Target, a Mycolicibacterium glycosyltransferase or possibly one domain of it: MRGRMCKWTIAICTVYVRKGLLRRLLDRLEPQIGDRDIEILIADQEDWPLAEKRQWCLDNAKGEYFNFIDDDDLVAENYVEAIYPLLDGVDYIGFRLQYYHDGEPWKPTFHSLRYGVHAIYADSEGFYRGVSHLNPIRTEIARQGRYYGGYGEDNRWCAQVNPVTEHYIDQVMYHYYFSPANSLTHGRQ

Starting design, a 66-residue minibinder: MTAREKELAMLLNKYKNQGNKAEGLLRSLVFFGDDFSESEKQWIRDSIADYVDMMAETVEAIEALL

The site spanned target strands bearing I120, A122 and F127, loops bearing W106, K107, H118, Y148 and R188, and a helix bearing N155 and R156. The binder met it with two helices and the loop between them. All structures and effects described here came from computed models, and none was measured.

The first step changed the binder's second helix, D to E at position 50 and E to D at position 57. D50 had touched target G152, hydrogen-bonded to N155 and formed a salt bridge with R188, while E57 had a hydrogen bond to Y148 and a salt bridge with R156. Predicted affinity declined steeply from the baseline, the best design so far, and the pair was dropped. E50 kept N155 and reached Y151 but lost R188, and D57 made no lasting contact. Both charges were conserved, so side-chain length probably mattered, though neither mutation was isolated.

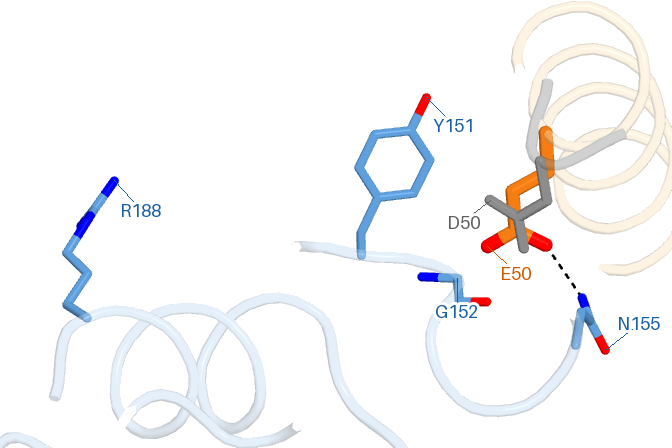
D to E at position 50 near target Y151, G152, N155 and R188, with the old side chain gray, the new one orange and the target blue. In every panel, a dashed line is a polar contact in that particular model; the discussion ignores those that don't recur across predictions.

The next step combined E to L at position 40 with D to E at position 53. Binder E40 had rested against target W106 and F127 and held K107 by a salt bridge and a hydrogen bond to its backbone; D53 had paired with R188. Placed in the baseline, the mutations shifted predicted binding very unfavorably. The model gave no reliable arrangement of the complex. Leucine cannot make glutamate's polar bonds, a plausible cause, but the longer acid at 53 may have contributed.

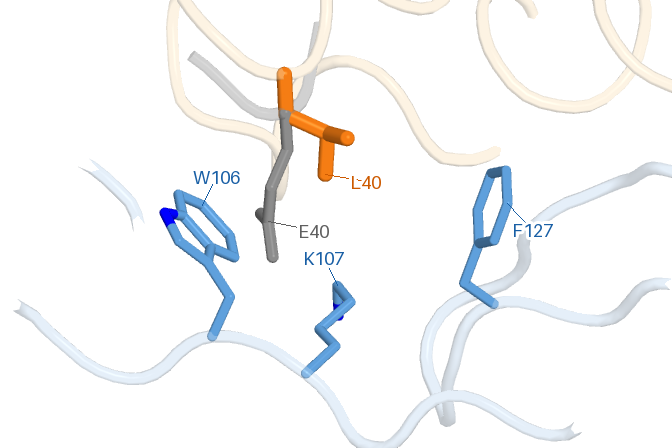
E to L at position 40, beside target W106, K107 and F127.

Then came S to E at position 28 and E to K at position 40. Binder S28 had sat against target A122 and hydrogen-bonded to its backbone, and E40 had been the partner of K107. All told, the variant was predicted to bind far more weakly. Its placement was uncertain. A lysine might repel K107, and a glutamate might crowd the space that serine filled, but the two effects could not be separated.

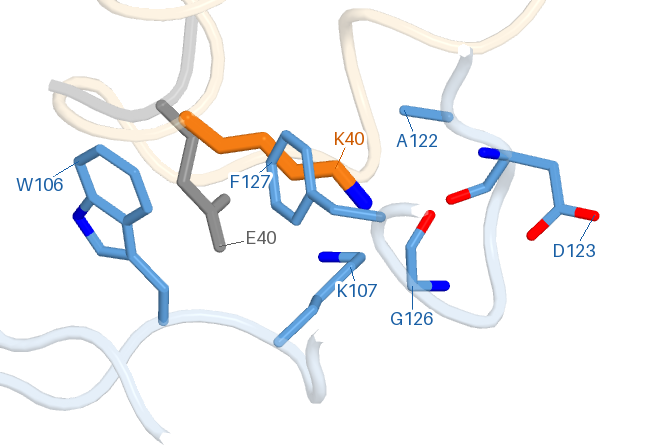
E to K at position 40, overlaid on the baseline pose, near target W106, K107, A122 and F127.

Another step paired L to M at position 25 with D to G at position 53, replacing the binder's contact with target I120 and one of its salt bridges to R188. Modelled with the target, the variant seemed a much weaker binder. It could not be docked with confidence. Glycine removes the charge and tends to loosen helices, while methionine is more flexible than leucine; either could have been costly.

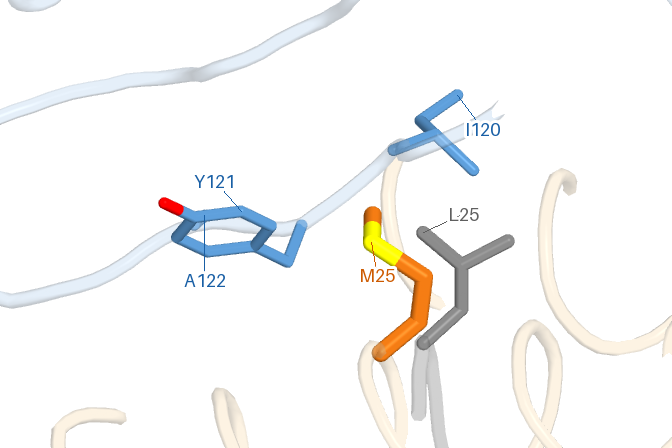
L to M at position 25, beside target I120, Y121 and A122.

E to Y at position 40 was tried alone, at the acid that joined target K107 to the aromatic surface of W106 and F127. The computed outcome against the baseline was strongly negative for binding. Again no dependable pose emerged. Leucine, lysine and tyrosine all lack the carboxylate, which suggested that this position needed its bonds to K107, although only tyrosine was tested by itself.

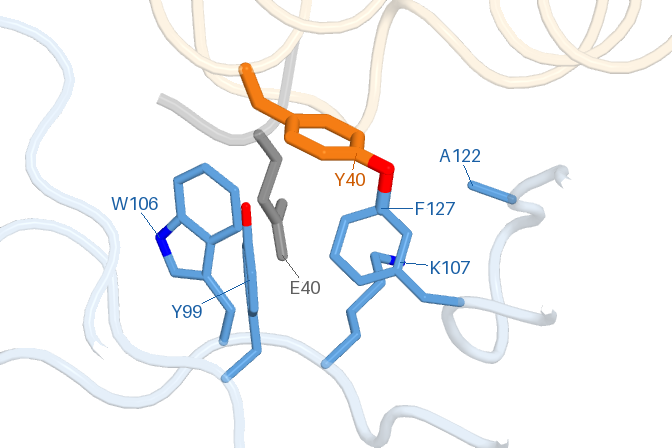
E to Y at position 40, among target Y99, W106, K107, A122 and F127.

The following step made E to N at position 57, where the binder had engaged target Y148 and R156. Predicted affinity fell far below the baseline. N57 had no persistent partner, and binder D50 and Y51 lost their packing on target G152 and N155, respectively. Asparagine is both shorter and neutral, so lost reach or lost charge could have loosened this end of the helix.

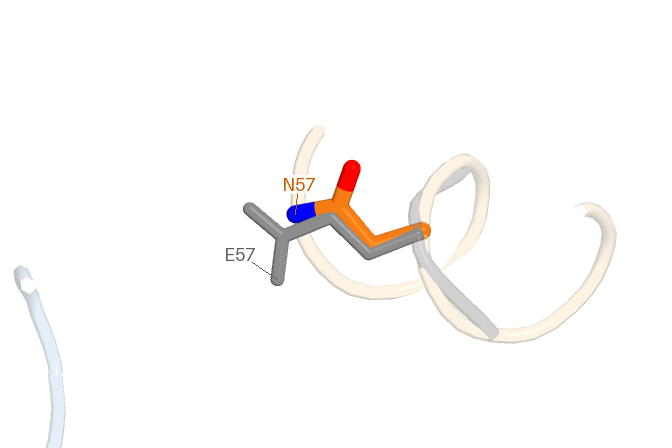
E to N at position 57, with the earlier binder overlaid on the new pose and no target residues drawn.

E to Q at position 57 replaced the same partner of target Y148 and R156 with an amide of equal length. In the baseline, it moved predicted binding sharply in the unfavorable direction. Q57 also failed to hold the target, and binder D50 lost its contact with G152 and its hydrogen bond to N155. Length alone was apparently insufficient. Together with the aspartate and asparagine variants, this suggested a need for both negative charge and reach.

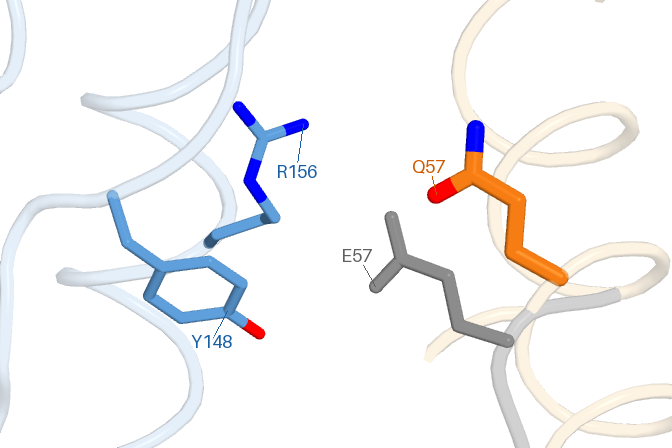
E to Q at position 57, with target Y148 and R156.

In the binder's loop, F to P at position 36 replaced a ring that had lain against target K107, A122, D123 and F127. Overall, the variant was expected to bind much more weakly. The model could not settle on a complex. Proline offers less surface and restricts the backbone, so it may have both emptied this niche and distorted the turn between the helices.

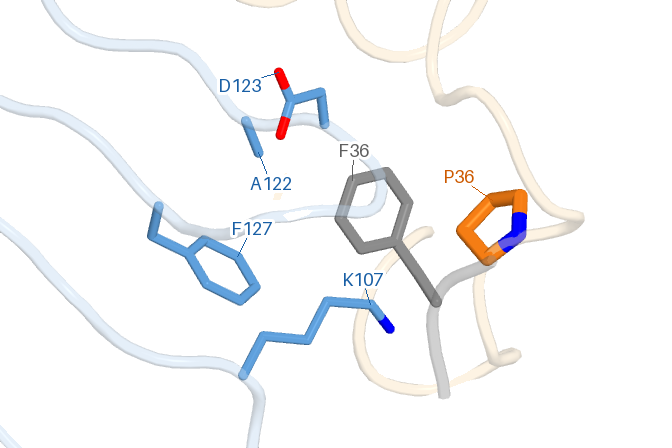
F to P at position 36, among target K107, A122, D123 and F127.

On the binder's first helix, K to F at position 21 changed a side chain that had touched target H118 and I120. The modelled variant appeared to be a stronger binder and became the baseline. F21 kept those contacts and added A119, C158 and A159. Binder K14 gained a hydrogen bond to target Y148 and contact with Q160, and N17 bonded to H118, while F32, W43 and D50 lost contact with target S124, I120 and G152, respectively. The ring probably filled this largely nonpolar patch better than a charged, flexible lysine, helping the helix settle against the target.

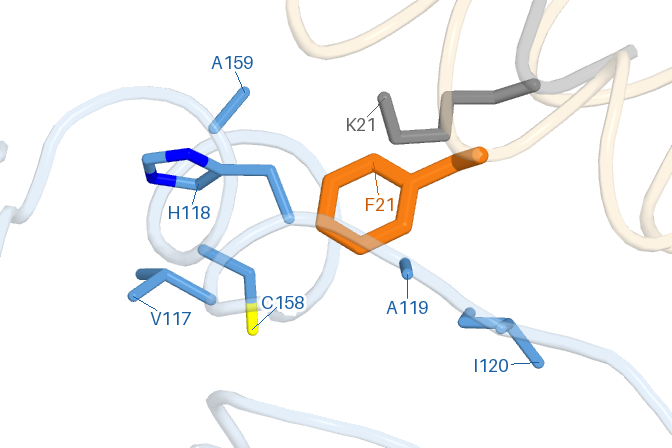
K to F at position 21, among target H118, A119, I120, C158 and A159.

The next step made F to Y at position 32 and F to Y at position 36. Binder F32 had leaned on target D123, and F36 on K107, A122 and D123. Computed against the new baseline, the outcome was heavily negative for binding. No trustworthy pose was found. Each mutation added only a hydroxyl, but that group needs room and a hydrogen-bonding partner, which one site may have lacked.

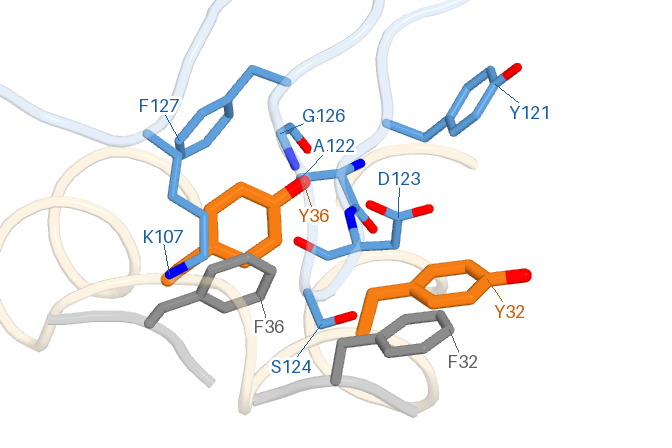
F to Y at positions 32 and 36, overlaid on the baseline pose, near target K107, A122, D123, S124 and F127.

F to Y at position 32, the binder's contact with target D123, was then tested alone. Predicted affinity showed little departure from the baseline, which stayed as it was. Y32 still lay against D123, so the hydroxyl seemed tolerated here. That pointed to tyrosine at 36, alone or in combination, as the cause of the preceding loss.

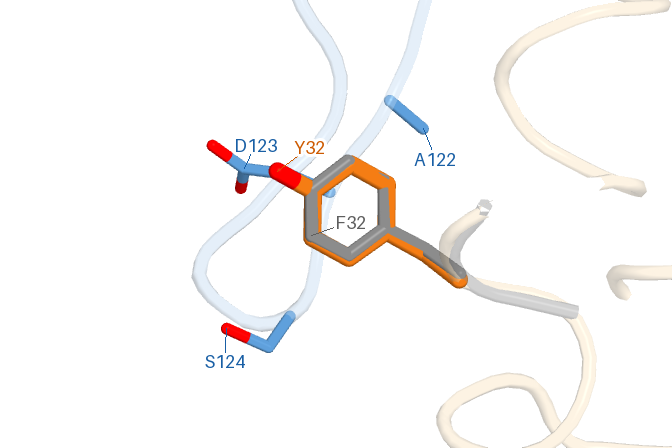
F to Y at position 32, beside target A122, D123 and S124.

W to M at position 43 replaced the binder's indole against target W106 and F127. Introduced into the baseline, it shifted predicted binding markedly for the worse. M43 touched the same residues, so the identity of its partners did not explain the loss. A thin, flexible chain presumably covered this aromatic surface less fully than a broad, rigid ring.

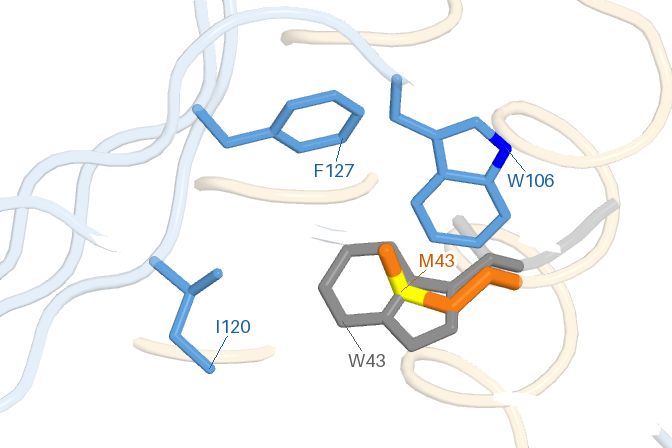
W to M at position 43, with target W106, I120 and F127.

N to T at position 20 altered a binder residue that only grazed target H118. On balance, the variant was predicted to bind far more weakly. T20 remained just as peripheral, and binder W43 regained target I120 as Y51 lost it. These small changes did not account for so large an effect.

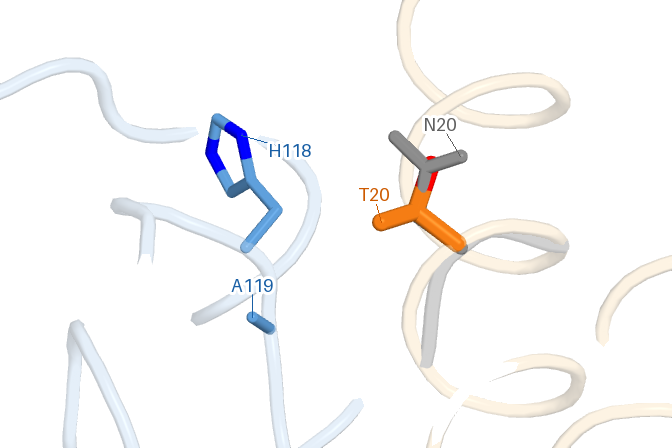
N to T at position 20, near target H118 and A119.

S to E at position 39 changed a small binder residue that had touched target H101 and W106 and hydrogen-bonded to the latter. In the modelled complex, the variant looked a far weaker binder. E39 retained only H101. The longer, charged side chain probably could not reproduce serine's close fit and bond to W106.

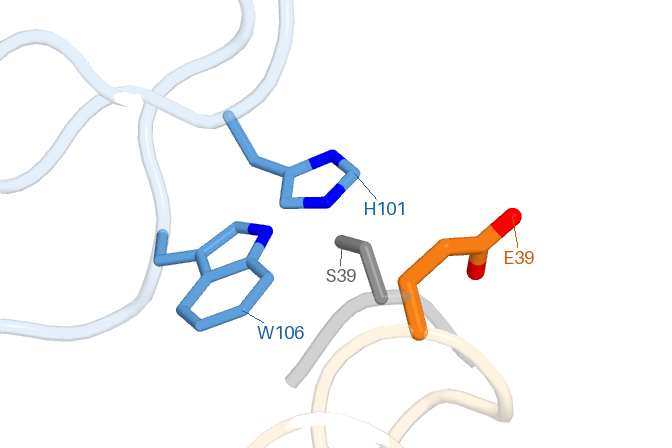
S to E at position 39, beside target H101 and W106.

A further step joined K to R at position 14 with E to D at position 23. Binder K14 had hydrogen-bonded to target Y148 and touched Q160, whereas E23 had no regular target partner. The computed outcome was positive for binding, and both mutations entered the baseline. R14 kept lysine's partners, D23 stayed clear of the target, and target I120 regained binder W43 while losing Y51. Arginine's broad guanidinium might suit Y148 and Q160 better, but the contacts did not explain the gain, and neither mutation could be credited alone.

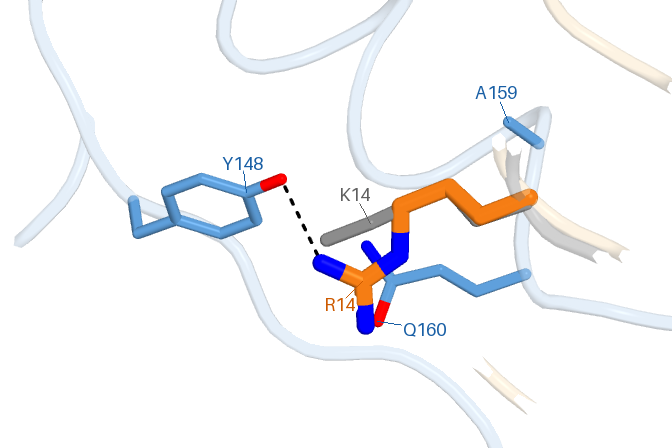
K to R at position 14, near target Y148, A159 and Q160.

The best design carried R14, F21 and D23, and was predicted to bind far better than the start, with a confidently modelled interface: MTAREKELAMLLNRYKNQGNFADGLLRSLVFFGDDFSESEKQWIRDSIADYVDMMAETVEAIEALL

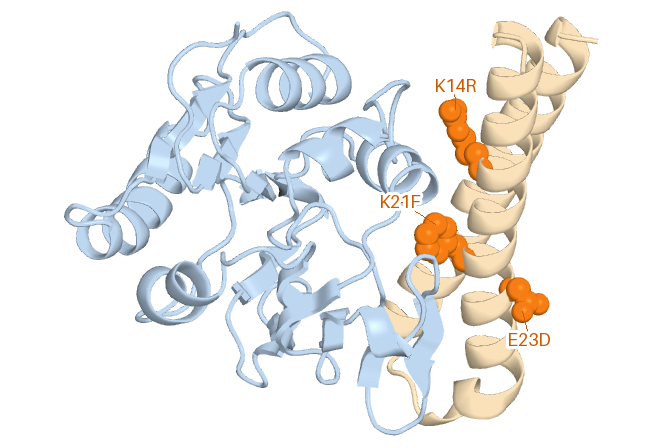
The final complex, with the target pale blue, the binder pale orange and the mutated side chains as orange spheres.

The predictions favored a binder that set a nonpolar ring at 21 into the target patch formed by H118, A119, I120, C158 and A159, with phenylalanine at 36 against K107, A122 and D123, and tryptophan at 43 against W106, I120 and F127. They favored glutamate at 40 for target K107, glutamate at 57 for R156, and a small hydrogen-bonding serine at 39 for W106. Binder L25, S28, the aspartates at 50 and 53 facing target R188, and the pair R14 and D23 also belonged to the preferred design, although their mutations were only tested in combination. Position 32 accepted phenylalanine or tyrosine. The models argued against removing the charge at 40 or 57, shrinking the aromatics at 36 or 43, placing a long acid at 39 and, for unclear reasons, placing threonine at 20.